The binder covered a strand-rich face of a DUF4258 domain-containing protein from an Acidobacteriota bacterium. There, tyrosines and aliphatic side chains lay among arginines, bordered by a loop carrying serine, aspartate and histidine.

Target sequence: MNVLNRIKLKISRGEYNFSDHSIYDKLEIYGLTTEDILNAVSTCESIIKQTNDVRGTRYVILGSTINGMPIEVVCRFYNEKIYFITIYDYE

Starting design, a helical minibinder of 94 residues: NETEEEIEKREREIDFDVDLLEYQMILYKKLKQRIREEGGTERSEKKLELIKSEIYRTKDKLERYPREYNLSKDLLRGIRSVLSELKELEKEMN

Predicted complex (target, then binder):
């Protein structure tokens, strides 16, 4: 199973967390909710891998909000769950 | 009076702030290079300023955490490392 499908599977099983310190501030800035992050992950077709030898791989999911806004969703695996770190708009 | 679970959660969330600063610096360098090569727009320059402000906010948190909490040696090393990387980047962020 490829890593994008693994991430989607974790999401469908509720095996994820949002970082307490950063993700909610970013949601407020963009006028989004956590449902927009989940939509971007579940419907995305593109992922970028960034290698980090201390923490493992960081994943940047290129997807869309419920209303079609392009967003980057930054996450990683931690303790067998997906942890969402931050988001940014993208062109 | 903190439980082991509360300590582990705090360590994890602070480590995520270390990782966040690493990503913010990557994004800052990438966008700045794109602006240098292609020219800036009002949107791209506003985004660069947003990322810069986020970097300083995350920096301030990472500098405060060791004063507020008794952090593990590994986490302290991670904080020092990313702040050292930021010091190099700051030379071109002014």
């Amino acid at each position: 199973m490829n890593v994008l499908n693994r991430i989607k599977l974790k999401i469908s099983r509720g095996e994820y967390n949002f970082s307490d310190h950063s993700i909610y501030d970013k949601l407020e800035i963009y006028g989004l909710t956590t449902e927009d992050i989940l939509n971007a992950v579940s419907t995305c077709e593109s992922i970028i891998k960034q290698t980090n030898d201390v923490r493992g791989t960081r994943y940047v999911i290129l997807g869309s909000t419920i209303n079609g806004m392009p967003i980057e969703v930054v996450c990683r695996f931690y303790n067998e769950k997906i942890y969402f770190i931050t988001i940014y708009d993208y062109e | 009076n903190e439980t082991e679970e509360e300590i582990e959660k705090r360590e994890r969330e602070i480590d995520f702030d270390v990782d966040l600063l690493e990503y913010q610096m990557i994004l800052y360098k990438k966008l700045k290079q794109r602006i240098r090569e292609e020219g800036g727009t009002e949107r791209s320059e506003k985004k660069l300023e947003l990322i810069k402000s986020e970097i300083y906010r995350t920096k301030d948190k990472l500098e405060r955490y060791p004063r507020e909490y008794n952090l593990s040696k590994d986490l302290l090393r991670g904080i020092r490392s990313v702040l050292s990387e930021l010091k190099e980047l700051e030379k071109e962020m002014n």

All structures and outcomes were computed, and none was measured experimentally.

The binder's first helix made most of the starting contacts, from the target's Ser19–His21 loop across to its Arg55 and Tyr88, with support from the second helix. Each variant was built on the best design so far, the incumbent, and compared with it.

## Variant 1: position 23

I'd call leucine in place of Tyr23 a heavy loser for predicted binding. From the first helix, tyrosine had lain against the target's Gln50, Arg58, Val60, Val74 and Tyr88 and hydrogen-bonded to its Glu72. Leucine reached only Arg58 and Val74, suggesting that it covered this broad patch poorly. New salt bridges from binder Glu22 did not compensate.

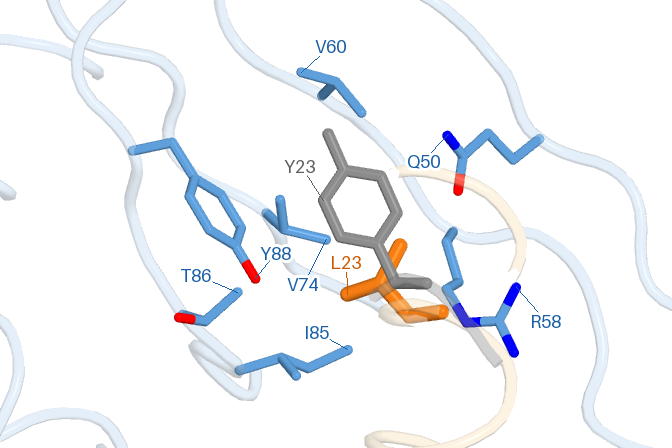
Leucine (orange) in place of Tyr23 (gray), with target residues including Arg58, Val74 and Tyr88 in blue. Only one of the repeated predictions is pictured each time, with dashes for its possible hydrogen bonds; a bond that most other predictions lack is treated as absent in the text.

## Variant 2: position 47

The predicted effect on affinity of isoleucine in place of Lys47 was strongly detrimental. This second-helix lysine had held target Asp89 through a salt bridge and a hydrogen bond to its backbone. An isoleucine side chain can make neither, which may be why the variant could not be placed reliably on the target.

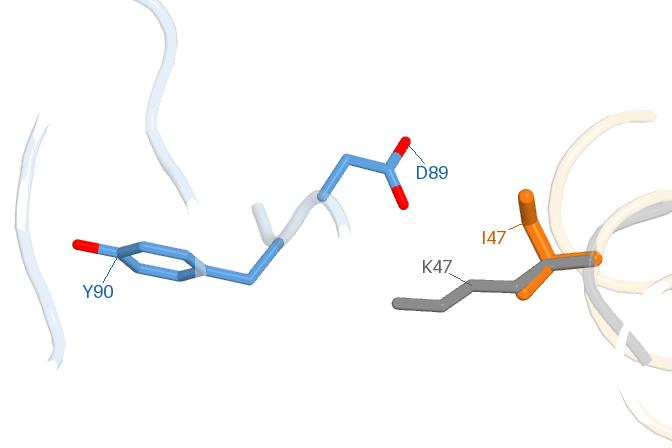
Isoleucine in place of Lys47, laid onto the incumbent's pose, with target Asp89 and Tyr90.

## Variant 3: positions 27 and 54

The modelled affinity conferred by isoleucine in place of Leu27 and lysine in place of Glu54 trailed the incumbent's by far. Both original residues had touched target Tyr88, and Glu54 had also paired with target Lys26. No dependable binding arrangement emerged. Repulsion between lysines was a plausible cause, but neither edit was tested alone.

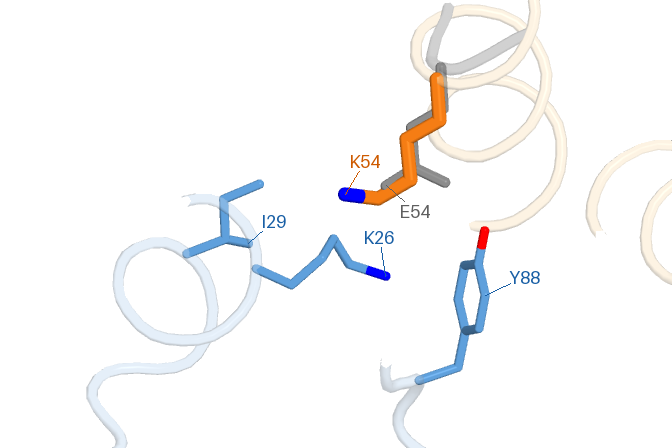
Lysine in place of Glu54, laid onto the incumbent's pose, with target Lys26, Ile29 and Tyr88.

## Variant 4: positions 23 and 78

With histidine in place of Tyr23 and alanine in place of Gly78, binding was expected to strengthen. Histidine gave up the bond to target Glu72 but hydrogen-bonded to the target's Gln50 and kept a ring against its Val74 and Tyr88. The alanine, on the third helix, only grazed target Arg55, where glycine had made no lasting contact. Credit could not be divided, and both edits passed into the new incumbent.

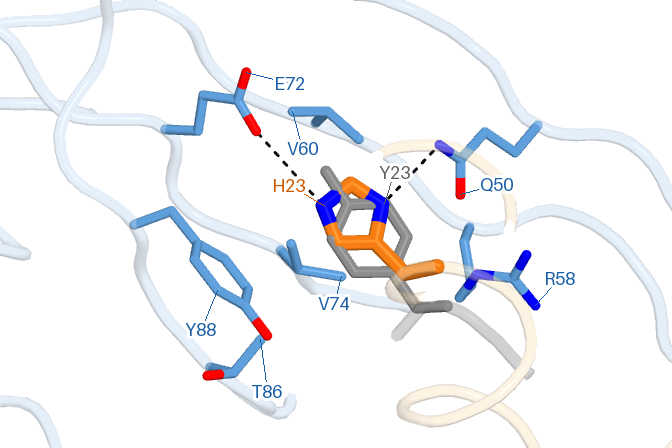
Histidine in place of Tyr23, with target residues including Gln50, Glu72, Val74 and Tyr88.

## Variant 5: position 13

With lysine in place of Glu13, computed affinity came out far behind the incumbent's. Glutamate had sat near the like charge of target Asp20, yet hydrogen-bonded to the target backbone at Asp20 and His21. Lysine found no stable partner, and binder Lys9 lost its salt bridge to that aspartate. The backbone bonds apparently mattered more than relieving the charge mismatch.

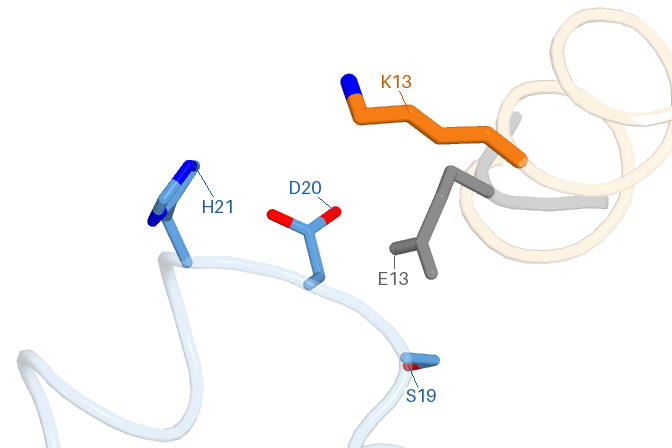
Lysine in place of Glu13, with target Ser19, Asp20 and His21.

## Variant 6: position 20

I'd count proline in place of Leu20 as a major loss for predicted binding. Leucine had rested on target Thr86, whereas the variant had no trustworthy docked position. Proline lacks the backbone hydrogen that a helix needs, so it probably disturbed the middle of the main binding helix.

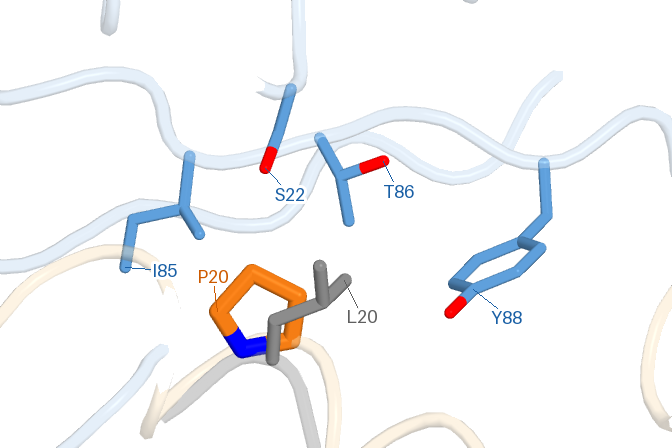
Proline in place of Leu20, with target Ser22, Ile85, Thr86 and Tyr88.

## Variant 7: position 17

The computed effect on affinity of threonine in place of Asp17 was severely detrimental. Aspartate had touched and hydrogen-bonded to target His21. Threonine made no persistent contact, and binder Glu13 also stopped packing against that histidine. A hydroxyl on a branched side chain seemed a poor substitute for the carboxylate.

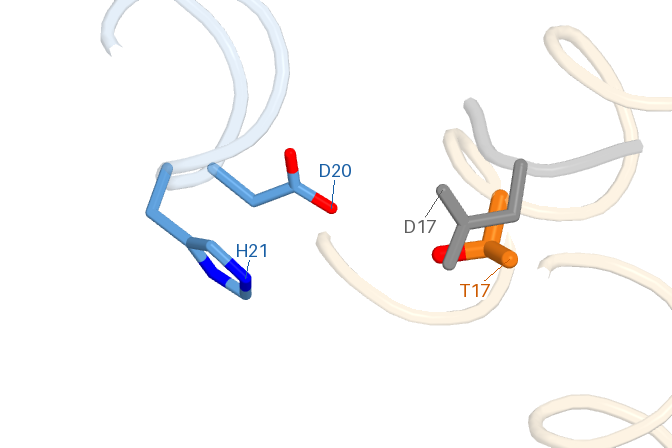
Threonine in place of Asp17, with target Asp20 and His21.

## Variant 8: positions 14 and 22

The predicted affinity conferred by glutamine in place of Ile14 and threonine in place of Glu22 fell far short of the incumbent's. Isoleucine had only brushed target His21, and glutamine held no contact. Threonine still touched target Arg58 but lacked glutamate's salt bridges to the target's Arg55 and Arg58. The lost charge looked the likelier cause, though the edits were not separated.

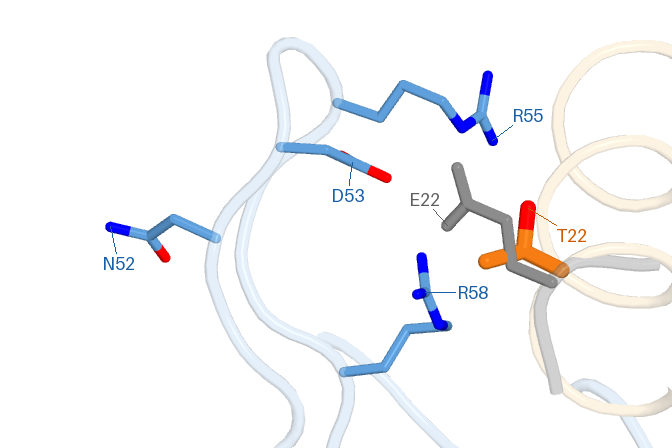
Threonine in place of Glu22, with target Asn52, Asp53, Arg55 and Arg58.

## Variant 9: position 27

With tryptophan in place of Leu27, binding was expected to weaken sharply. Leucine had leaned on target Tyr88, and the variant yielded no convincing complex. The bulky indole may not have fitted, although there were no reliable new contacts to confirm this.

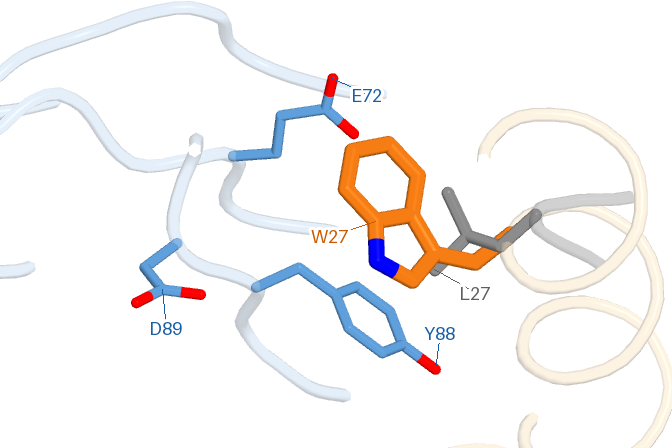
Tryptophan in place of Leu27, with target Glu72, Tyr88 and Asp89.

## Variant 10: position 12

With isoleucine in place of Arg12, modelled affinity came out behind the incumbent's. Arginine had stretched across the target's Tyr78 and Tyr83, while isoleucine reached only Tyr78. Binder Glu8 also lost its hydrogen bond to that tyrosine. Arginine's length and flat, charged tip probably suited the aromatic pair better.

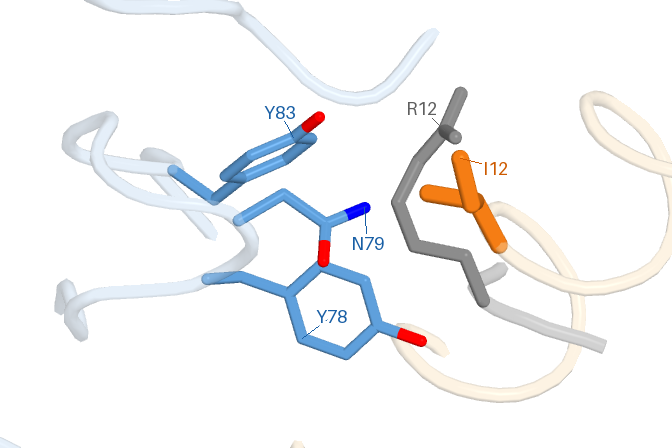
Isoleucine in place of Arg12, with target Tyr78, Asn79 and Tyr83.

## Variant 11: position 17

I'd call phenylalanine in place of Asp17 a loser for predicted binding, by a wide margin. The ring could not reproduce aspartate's hydrogen bond to target His21, and the binder's placement became uncertain. Together with the threonine result, this suggested a specific need for aspartate's compact, charged group.

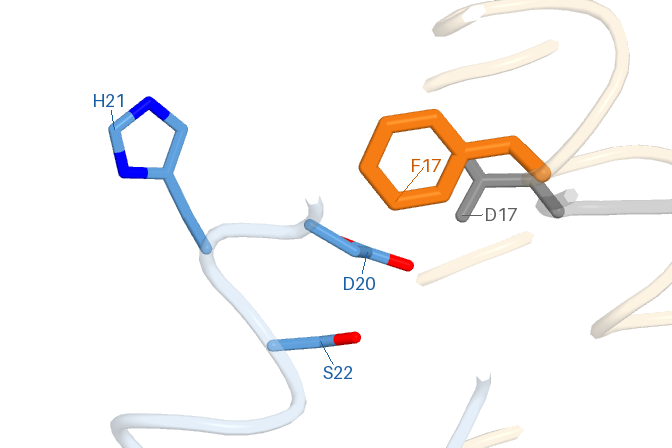
Phenylalanine in place of Asp17, with target Asp20, His21 and Ser22.

## Variant 12: position 15

The predicted effect on affinity of valine in place of Asp15 was beneficial. Aspartate had formed a salt bridge with target Arg55, whereas valine settled against target Tyr78. On the binder's third helix, Arg77 and Ser81 now met target Val54, and Ser81 hydrogen-bonded to target Arg55. Nonpolar packing and the wider footprint apparently outweighed the lost charge pairing, and the edit was carried forward.

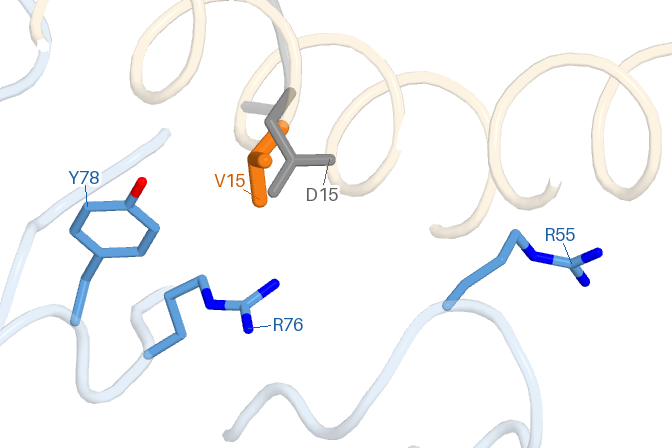
Valine in place of Asp15, with target Arg55, Arg76 and Tyr78.

## Variant 13: position 26

The computed affinity conferred by asparagine in place of Ile26 exceeded the incumbent's. Isoleucine had pressed against target Gln50, which asparagine scarcely reached. Farther along the helix, binder Arg12 gained a hydrogen bond to target Tyr83. The local contacts did not explain the improvement, but this variant became the incumbent.

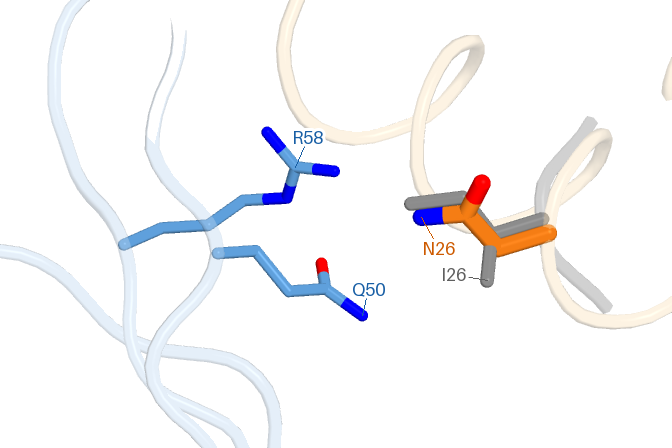
Asparagine in place of Ile26, with target Gln50 and Arg58.

## Variant 14: position 22

With aspartate in place of Glu22, binding was expected to weaken. The shorter acid kept the salt bridges to the target's Arg55 and Arg58. However, binder Arg12 lost its bond to target Tyr83, and binder Glu13 lost part of its hold on the target's Ser19 and Asp20. Reaching the arginines with less length may have shifted the helix.

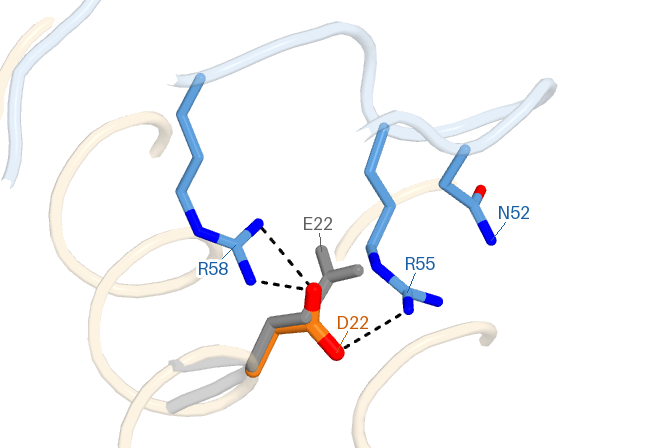
Aspartate in place of Glu22, with target Asn52, Arg55 and Arg58.

## Variant 15: position 16

With asparagine in place of Phe16, predicted affinity came out far below the incumbent's. The phenyl ring had nestled among the target's Ser19, Arg76, Tyr78, Tyr83 and Ile85. Asparagine hydrogen-bonded to Ser19 and touched Ile85 but lost the rest, and binder Glu13 shed loop contacts too. A new polar bond seemed unable to replace so much aromatic packing.

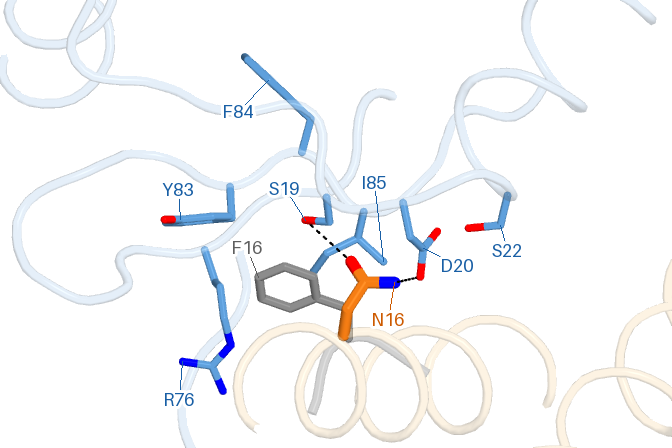
Asparagine in place of Phe16, with target residues including Ser19, Arg76, Tyr83 and Ile85.

## Variant 16: positions 12 and 34

I'd judge leucine in place of Arg12, with lysine in place of Arg34, a large loss for predicted binding. Leucine still touched the target's Tyr78 and Tyr83 but lost the hydrogen bond to the latter, and binder Glu13 lost some loop contacts. Either residue at position 34 merely skimmed target Glu91. The earlier isoleucine result pointed toward position 12, but this pair could not establish the cause.

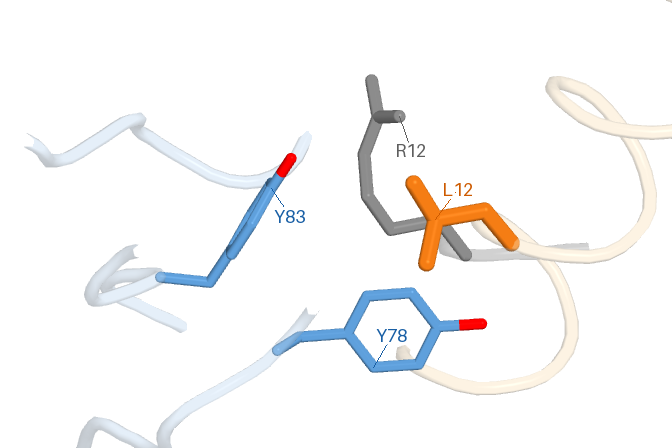
Leucine in place of Arg12, with target Tyr78 and Tyr83.

## The resulting design

Variant 13 was the best overall, carrying valine in place of Asp15, histidine in place of Tyr23, asparagine in place of Ile26 and alanine in place of Gly78. Its predicted binding was far better than the starting design's, and its interface was modelled with confidence.

Final sequence: NETEEEIEKREREIVFDVDLLEHQMNLYKKLKQRIREEGGTERSEKKLELIKSEIYRTKDKLERYPREYNLSKDLLRAIRSVLSELKELEKEMN

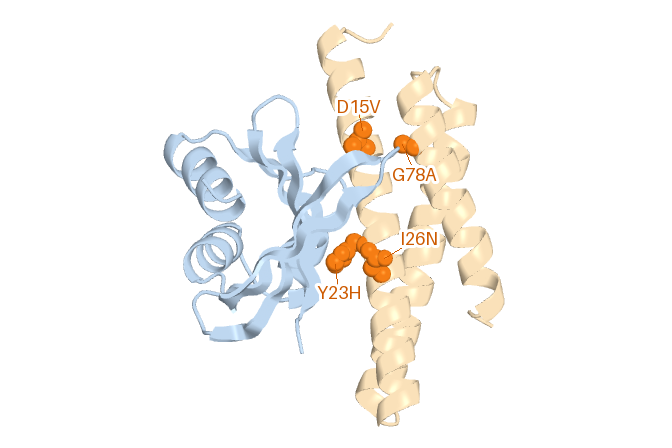
The whole final complex, with the target pale blue, the binder pale orange and the side chains that differ from the start as orange spheres.

## What this target wanted

The predictions favored a helix that laid rings and nonpolar side chains across the target's strands. Binder Phe16, Val15 and the long, hydrogen-bonding Arg12 covered the area around target Tyr78 and Tyr83. Binder Leu20 and Leu27 met target Thr86 and Tyr88, respectively. Binder position 23 did better with a ring than with leucine, though histidine was tested only alongside Ala78. Asparagine was preferred to isoleucine at position 26, for unclear reasons.

Around that core, the predictions favored charged side chains of the appropriate reach: binder Glu13 and Asp17 at the target's Ser19–His21 loop, binder Glu22 at its Arg55 and Arg58, and binder Lys47 at its Asp89. Binder Glu54 probably belonged opposite target Lys26 as well.

They disfavored proline within the first helix, bulky rings at binder positions 17 and 27, aliphatic replacements for Arg12 or Lys47, and a small polar residue at 16. Charge pairing alone was a poor guide to predicted affinity, since binder Glu13 was worth keeping beside a like charge, while binder Asp15 was worth replacing despite its salt bridge.